# A nanobody against Ribonuclease BN

The surface we set out to cover was one face of a helix, together with the loops beside it, on Ribonuclease BN from Metallosphaera tengchongensis. Whatever I tell you about structures and binding came from computed predictions, and none of it from an experiment.

Here was the target: MLNFDNMIWNKLVVYLDLRMKGKKVSFLNLGSSLGISDKSNKLNAIVFTISENENIDLNKVIEVLSFAKTMRIEALMAIVDKYGDITYYNLEEISLHK

And here was the starting nanobody: QVQLVESGGGLVRTGGSLRLSCAASGSISGIKFVKWYRQAPGLQREWIATILSSGSTVYASSVEGRFTGSRENEETVYLYLNNLEPEDTAVYYCEVKLLGQEPTYWGQGTQVTVSS

Modelled complex:
């Protein structure tokens, strides 16, 4: 049985963009997320990837923010449009209310 | 005074498994989160897994799919190491944050040696 991951395209497009910009990038098992590391291979950012037309899974966003806070790293969101163009936002400033 | 004890290391063949544990003795406040690291001789310390306060575990790509973190109780977490390879040979450390306390605590480490 094939595992389907709706986030594979977003991860790959963002991964390639960051690699082309010279970043050390890895895949993380936290939703559709990537890690960015410094020259010492120390993780310094997590990037949550999403398509521009995709509904945001708030539980996953909360988990990403919790991980970033725990690791004392930056959290970013990368929004991928249908042409593969990417806009990056800082997630640390997002306020969530219930 | 709180003491952090890593255990469960040892010598194992390629393909083998070990269970590491990280226990915070002398604490009554419980574990908020645990970060696992490893360091091979001559290399920088490498982050490998974080067990969040929610109980979820996030892994470095180098160990994802092979290592599993779990929370046993308020004072103890485990890291299951499966399908071990010689490149996994290192001293494994946990860094623990306790509820209601500012500093984190480090253990002395537990040696994992994987033979071919």
């Amino acid at each position: 049985m094939l595992n389907f991951d709706n986030m594979i395209w977003n991860k790959l497009v963002v991964y390639l963009d960051l690699r082309m910009k010279g970043k050390k990038v890895s895949f993380l098992n936290l939703g559709s997320s990537l890690g960015i590391s410094d020259k010492s291979n120390k993780l310094n950012a997590i990037v949550f990837t999403i398509s521009e037309n995709e509904n945001i899974d708030l539980n996953k966003v909360i988990e990403v923010l919790s991980f970033a806070k725990t690791m004392r790293i930056e959290a970013l969101m990368a929004i991928v449009d249908k042409y593969g163009d990417i806009t990056y936002y800082n997630l640390e400033e997002i306020s969530l209310h219930k | 005074q709180v003491q952090l004890v890593e255990s469960g290391g040892g010598l194992v063949r390629t393909g083998g498994s070990l269970r590491l544990s990280c226990a915070a003795s002398g604490s009554i406040s419980g574990i908020k989160f645990v970060k696992w690291y490893r360091q091979a001789p001559g290399l920088q310390r490498e982050w490998i897994a974080t067990i969040l306060s929610s109980g979820s575990t996030v892994y470095a790509s180098s160990v994802e799919g092979r290592f599993t973190g779990s929370r046993e109780n308020e004072e103890t977490v485990y890291l299951y190491l499966n399908n071990l390879e010689p490149e996994d040979t290192a001293v494994y450390y946990c860094e623990v944050k306790l509820l209601g306390q500012e500093p984190t605590y480090w253990g002395q480490g537990t040696q994992v040696t994987v033979s071919s």

I number residues sequentially along each chain, not by an antibody scheme. At the outset, the binder's Trp47, Thr50, Leu52 and Val58 surrounded the target's Phe67, with polar contacts to the target's Asn29, Glu63 and Thr70 nearby. Each round mutated the current lead, meaning the best binder design so far.

1. With p.Thr50Asn/p.Thr57Ser, the binder's predicted hold on the target loosened greatly. Of these CDR2 residues, Thr50 had rested against the target's Phe67 and Met71, while the Thr57 backbone had hydrogen-bonded to the target's Asn29. The variant could not be placed reliably, and this round alone could not say which mutation was responsible.

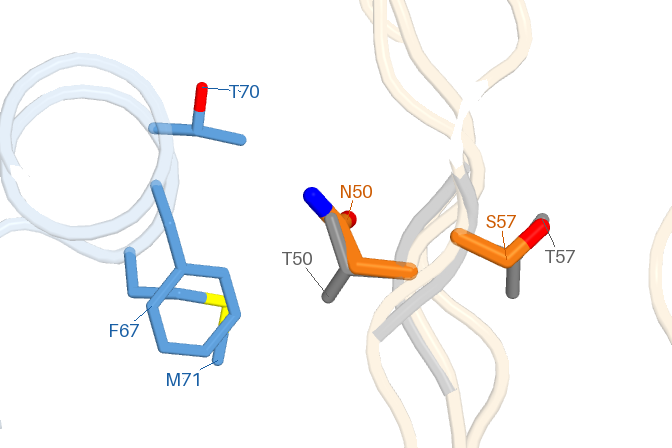
Here p.Thr50Asn/p.Thr57Ser is laid onto the earlier pose, with old side chains gray, new ones orange, and target Phe67, Thr70 and Met71 blue. Here and below, any dashes link polar atoms that lie close in one sampled model; the text goes by what most predictions agree on, which may be fewer bonds.

2. Versus the current lead, p.Thr50Asn alone was predicted to be much the weaker binder. Again no dependable pose emerged, so this mutation was enough to do the damage. Asparagine trades threonine's methyl and hydroxyl for a polar amide, which probably suited the target's greasy Phe67 and Met71 poorly. The starting design stayed.

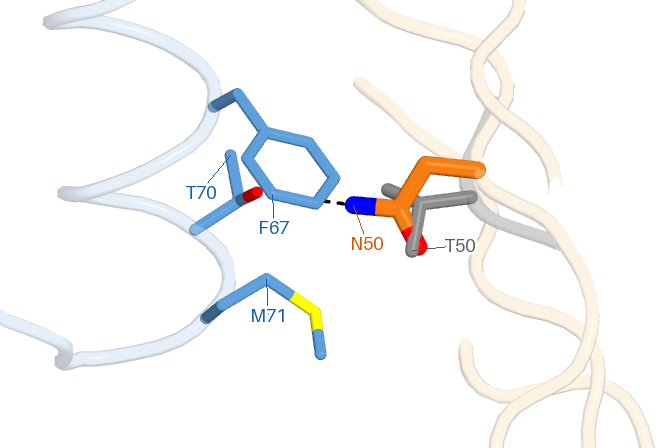
The p.Thr50Asn site is shown with target Phe67, Thr70 and Met71.

3. Due to p.Val34Ala/p.Leu99Ile, the modelled interaction was reinforced, and this variant became the current lead. Neither position 34 in CDR1 nor position 99 in CDR3 touched the target consistently, before or after, and the binder's Gln44 even lost its contact with the target's Ser40. The contacts did not explain the gain.

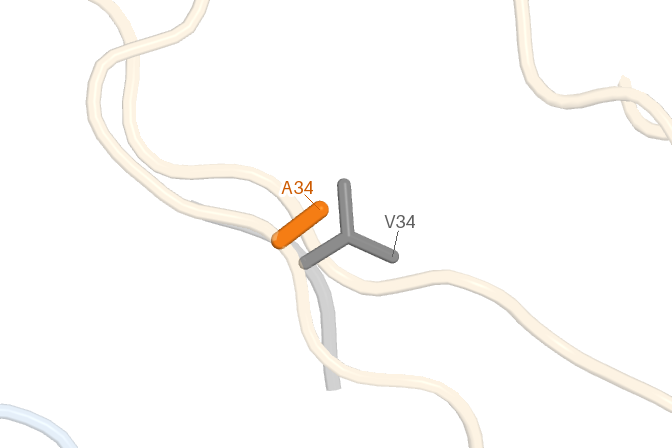
The p.Val34Ala site is shown, with no target residue near enough to draw.

4. Carrying p.Thr50Ala/p.Tyr59Trp, the computed complex appeared far less stable than that of the current lead. The binder's Trp59 kept tyrosine's contacts with the target's Asn29, including the backbone hydrogen bond. Ala50 still reached the target's Phe67 but no longer Met71. I suspect alanine left a gap, although the two mutations were not separated.

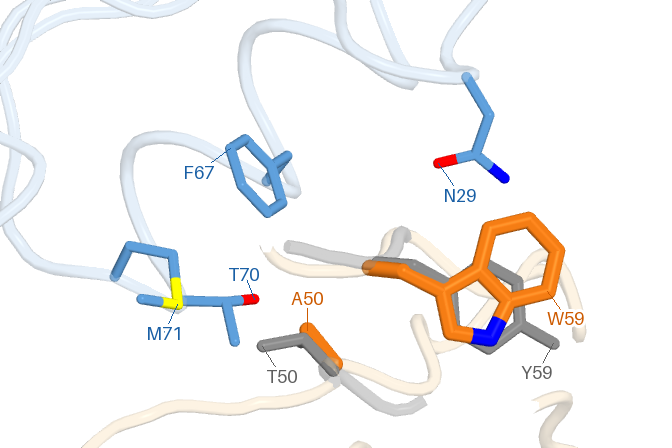
This view shows p.Thr50Ala/p.Tyr59Trp with target Asn29, Phe67, Thr70 and Met71.

5. For the binder, p.Ser54Asp/p.Ser56Tyr was predicted to reduce affinity sharply. Both CDR2 serines had hydrogen-bonded to the target's Glu63. The variant adopted a different pose, with Asp54 salt-bridged to the target's Lys23 and touching its Asp38, and Tyr56 against that same lysine. A new salt bridge was apparently poor compensation for the original arrangement.

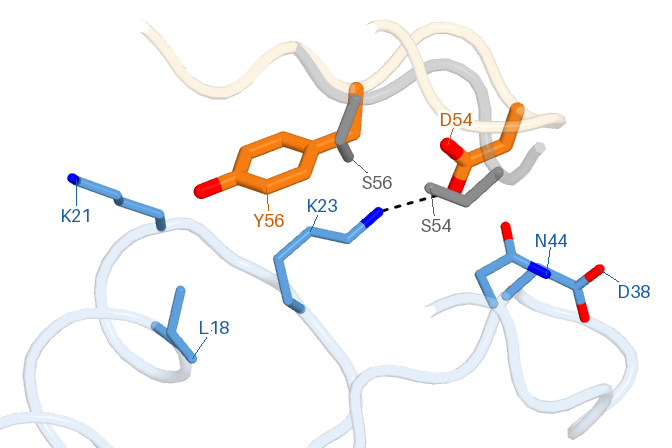
For p.Ser54Asp/p.Ser56Tyr, the old binder is laid onto the new pose, near target Lys21, Lys23 and Asp38.

6. With p.Phe33Asn, the predicted hold on the target was essentially unchanged, and the current lead stayed. This CDR1 position leaned on the target's Thr70 whether it carried an aromatic ring or a small amide, which suggested that the ring contributed little.

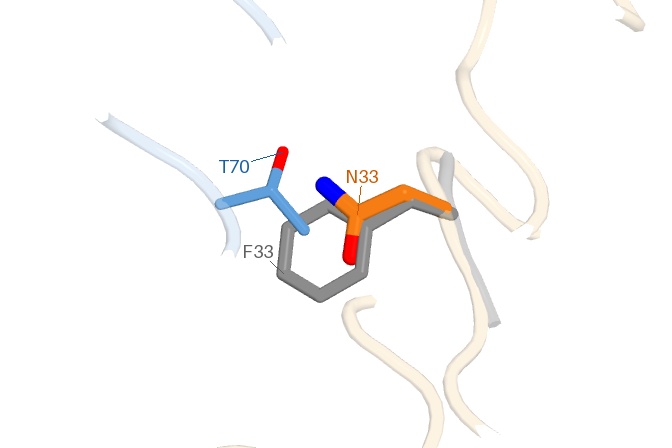
The p.Phe33Asn site is shown beside target Thr70.

7. Versus the current lead, p.Val58Trp was expected to bind far more weakly. Valine in CDR2 had nestled against the target's Leu30 and Phe67, whereas the tryptophan variant gave no trustworthy pose. Both side chains are hydrophobic, so the bulk of the indole was the likelier problem.

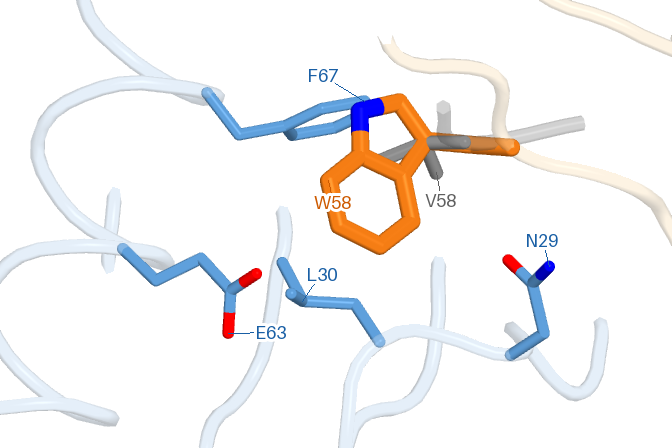
Here p.Val58Trp appears with target Asn29, Leu30, Glu63 and Phe67.

8. Due to p.Val58Gln, the computed interaction was badly undermined, and the binder's placement was again uncertain. Glutamine is slimmer than tryptophan, but it would bring a polar amide to the target's Leu30 and Phe67. Together, these rounds suggested that position 58 needed to be both compact and nonpolar.

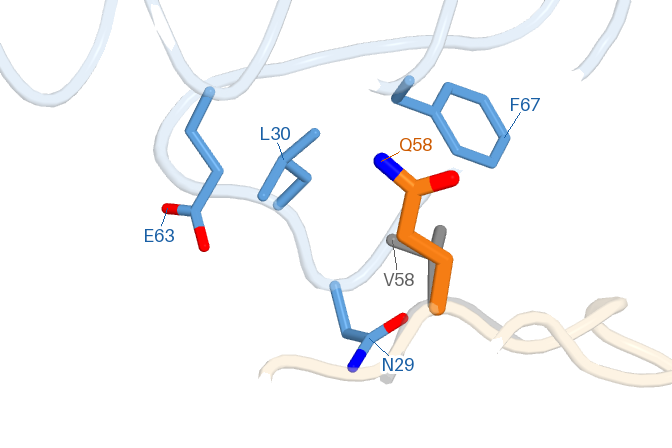
The p.Val58Gln variant is laid onto the earlier pose, with target Asn29, Leu30, Glu63 and Phe67.

9. Carrying p.Ser56Thr, the modelled complex appeared more stable, and the mutation joined the current lead. Threonine preserved serine's hydrogen bond to the target's Glu63 and also packed against that residue. The added methyl group plausibly improved the fit while leaving the hydroxyl free to do its job.

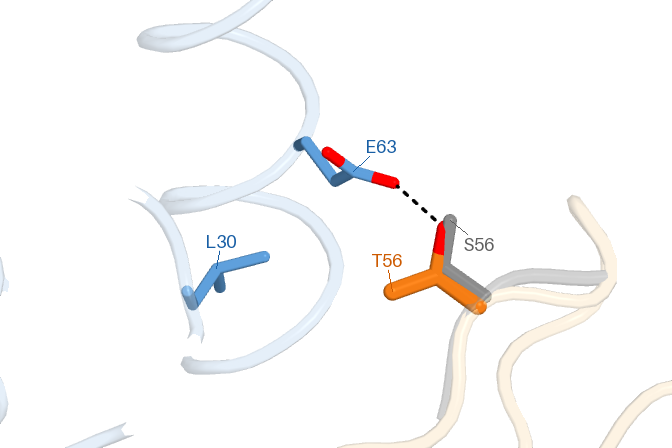
The p.Ser56Thr site is shown with target Leu30 and Glu63.

10. For the binder, p.Thr57Val/p.Lys97Glu/p.Thr104Ser was predicted to enhance affinity, and all three mutations were carried forward. In CDR3, Lys97 had made no steady contact, but Glu97 hydrogen-bonded to the target's Thr70; position 104 still had no regular partner. In CDR2, Val57 only grazed the target's Asn29, without the earlier backbone hydrogen bond. Elsewhere, binder Phe33 gained target Ser66, and binder Lys32 approached the like-charged target Lys69. The binder's Thr50, Leu52 and Tyr59 lost their packing against the target's Met71, Thr70 and Asn29, respectively. The new hydrogen bond may have helped, but no variant isolated it.

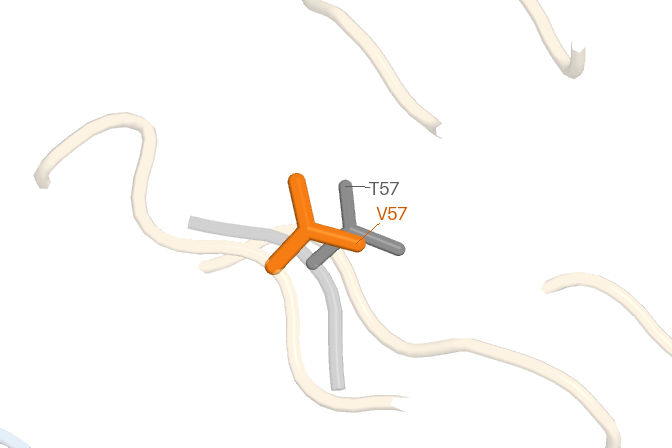
The p.Thr57Val site is shown, with no target residue within drawing range.

11. With p.Phe33Asn, now on the updated lead, the computed hold again stayed about the same, and the mutation was not kept. Phenylalanine had touched the target's Ser66 and Thr70, while asparagine retained only Thr70. The Ser66 contact therefore seemed dispensable.

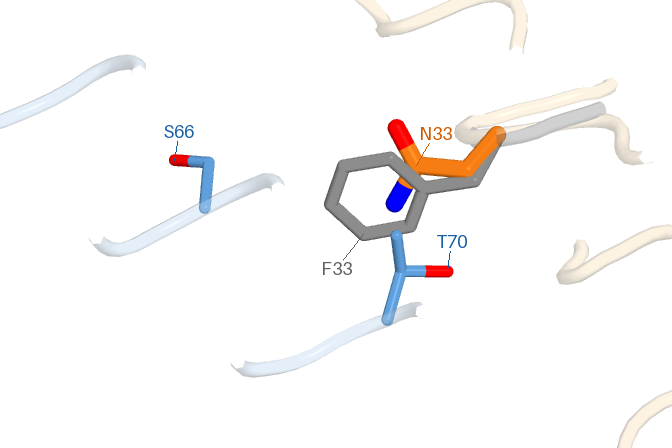
Here p.Phe33Asn appears with target Ser66 and Thr70.

12. Versus the current lead, p.Thr50Tyr/p.Leu52Tyr was predicted to be a far weaker binder. Tyr50 kept the target's Phe67, reached its Met71 and hydrogen-bonded to its Thr70. Tyr52 gave up Phe67 but stayed against the target's Glu63, bonding to its backbone. Meanwhile, the binder's Ser54 and Thr56 lost their hydrogen bonds to Glu63. The large rings may have won their contacts by displacing the rest of CDR2.

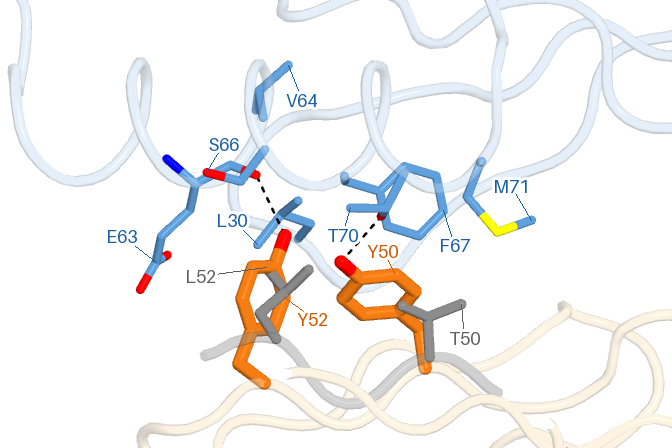
This view shows p.Thr50Tyr/p.Leu52Tyr with target residues including Glu63, Phe67, Thr70 and Met71.

13. Due to p.Thr50Val/p.Leu52Asp, the modelled interaction was severely undermined, leaving no credible pose. Both original residues had lain against the target's Phe67, and Leu52 also against its Glu63. Aspartate would put a negative charge beside that glutamate, a plausible penalty, though losing the hydroxyl at position 50 may also have mattered.

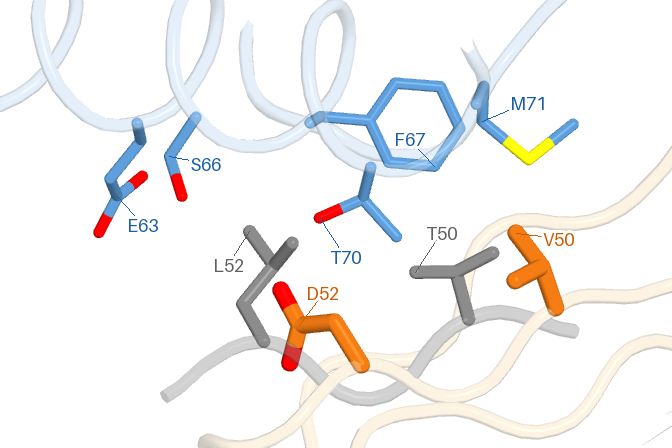
Here p.Thr50Val/p.Leu52Asp appears with target Glu63, Ser66, Phe67, Thr70 and Met71.

14. Carrying p.Lys35Leu/p.Leu52Ser/p.Val58Trp, the predicted complex appeared far less stable, and its geometry was unresolved. Lys35 in CDR1 had touched the target's Met71 and hydrogen-bonded to the backbone of its Thr70, a bond that a leucine side chain cannot make. Leu52 and Val58 had both covered the target's Phe67. Since Trp58 had already been harmful alone, I could not judge the other two mutations.

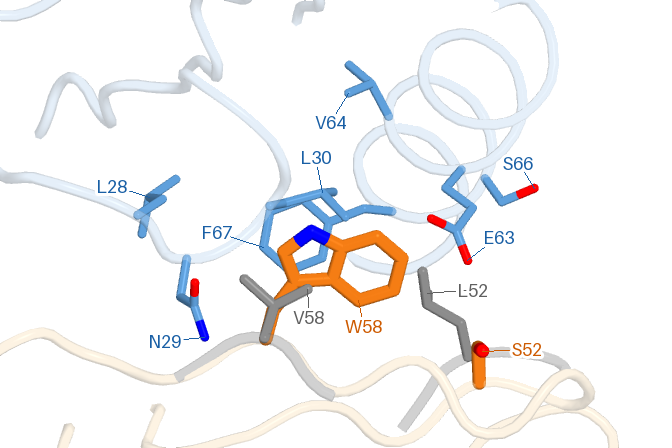
Mutations p.Leu52Ser/p.Val58Trp are laid onto the earlier pose, near target residues including Leu30, Glu63 and Phe67.

15. For the binder, p.Thr50Ile was computed to reduce affinity greatly. Where threonine had touched only the target's Phe67, isoleucine also reached its Thr70 and Met71, but the binder's Lys35 lost its own contact with Met71. Perhaps the larger side chain crowded that neighbour, or the hydroxyl was missed. Extra hydrophobic contact was no guarantee of a better design.

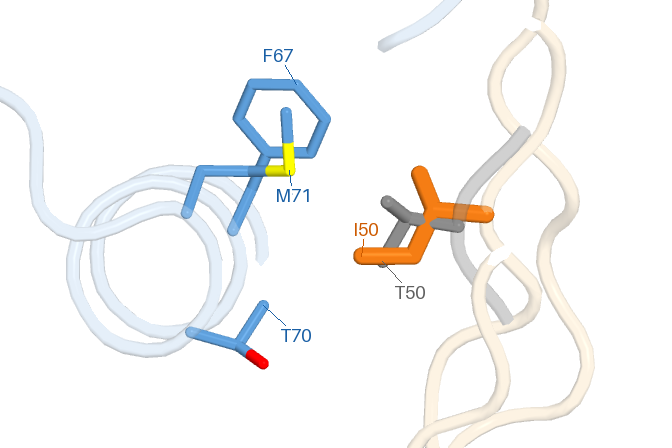
The p.Thr50Ile site is shown with target Phe67, Thr70 and Met71.

16. With p.Thr56Arg/p.Val58Trp, the predicted hold loosened greatly. Arg56 replaced threonine's contacts to the target's Glu63 with a salt bridge. Trp58 hydrogen-bonded to that glutamate and spread beyond the target's Leu30 and Phe67 onto Ser66 and Thr70. The pose shifted: binder Ser61 bonded to the backbone of target Phe27, while binder Thr50 left Phe67 and binder Phe33 left Ser66. Making room for tryptophan probably cost more than the new contacts returned.

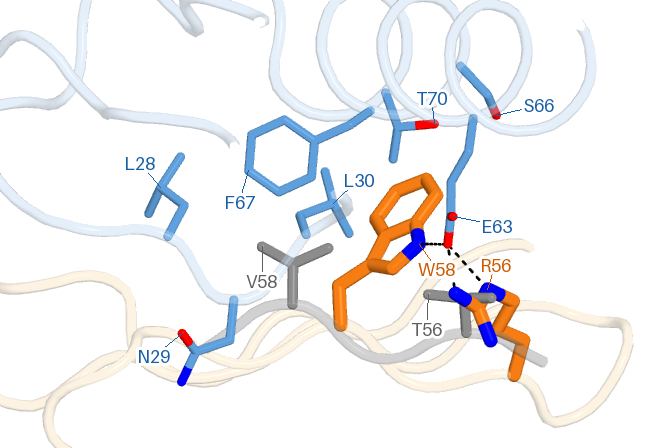
This view shows p.Thr56Arg/p.Val58Trp with target residues including Leu30, Glu63, Ser66, Phe67 and Thr70.

17. Versus the current lead, p.Thr56Tyr/p.Val58His was expected to be much the weaker binder, and it found no convincing pose. Rings had replaced the compact residues facing the target's Glu63, Leu30 and Phe67. That fitted the earlier trouble with larger residues here, without telling us which mutation mattered more.

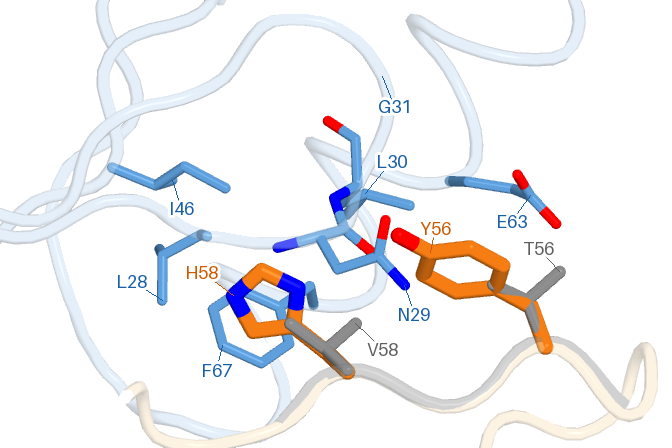
The p.Thr56Tyr/p.Val58His variant is laid onto the earlier pose, near target residues including Leu30, Glu63 and Phe67.

18. Due to p.Ser54Asp/p.Tyr59Leu, the modelled interaction was undermined, and the current lead stayed. Tyr59 had only brushed the target's Leu28 and Asn29, and Leu59 made a backbone hydrogen bond to Asn29. Asp54, however, exchanged serine's hydrogen bond to the target's Glu63 for a close approach of negative charges. That repulsion seemed the likelier cause, though it was not tested alone.

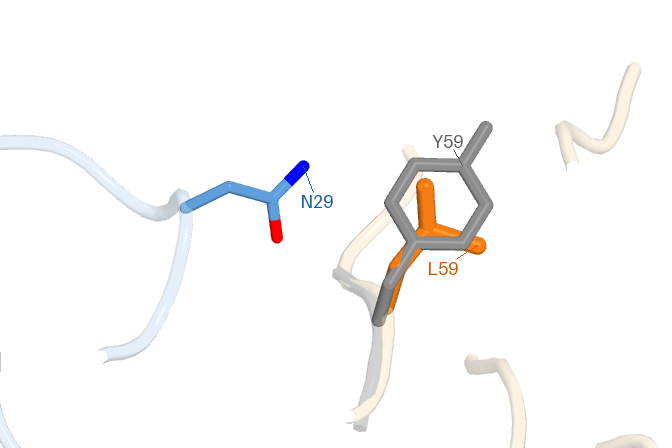
The p.Tyr59Leu site is shown beside target Asn29.

The best design overall was the one from round 10, carrying p.Val34Ala/p.Ser56Thr/p.Thr57Val/p.Lys97Glu/p.Leu99Ile/p.Thr104Ser. It was predicted to bind far better than the start, with a confidently modelled interface.

Here was its sequence: QVQLVESGGGLVRTGGSLRLSCAASGSISGIKFAKWYRQAPGLQREWIATILSSGTVVYASSVEGRFTGSRENEETVYLYLNNLEPEDTAVYYCEVELIGQEPSYWGQGTQVTVSS

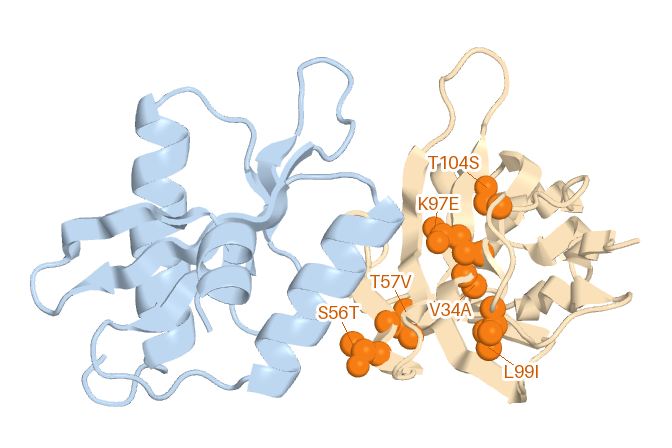
The whole final complex shows the target in pale blue, the binder in pale orange, and side chains changed from the start as orange spheres.

So what did this target want? The predictions favored a close-fitting cover over its Phe67, made from the binder's Trp47, which was never varied, threonine at 50, leucine at 52 and a compact, nonpolar valine at 58. At the target's Glu63, they favored small hydroxyl-bearing binder residues: serine at 54 and, better than serine, threonine at 56. The binder's Lys35 and Glu97 hydrogen-bonded to the target's Thr70, although their individual worth was not established, and binder position 33 accepted either phenylalanine or asparagine. The predictions argued against replacing the binder's Thr50, putting a bulky or polar residue at 58, placing acids beside the target's Glu63, and enlarging CDR2 side chains to gain new contacts at the expense of the existing fit.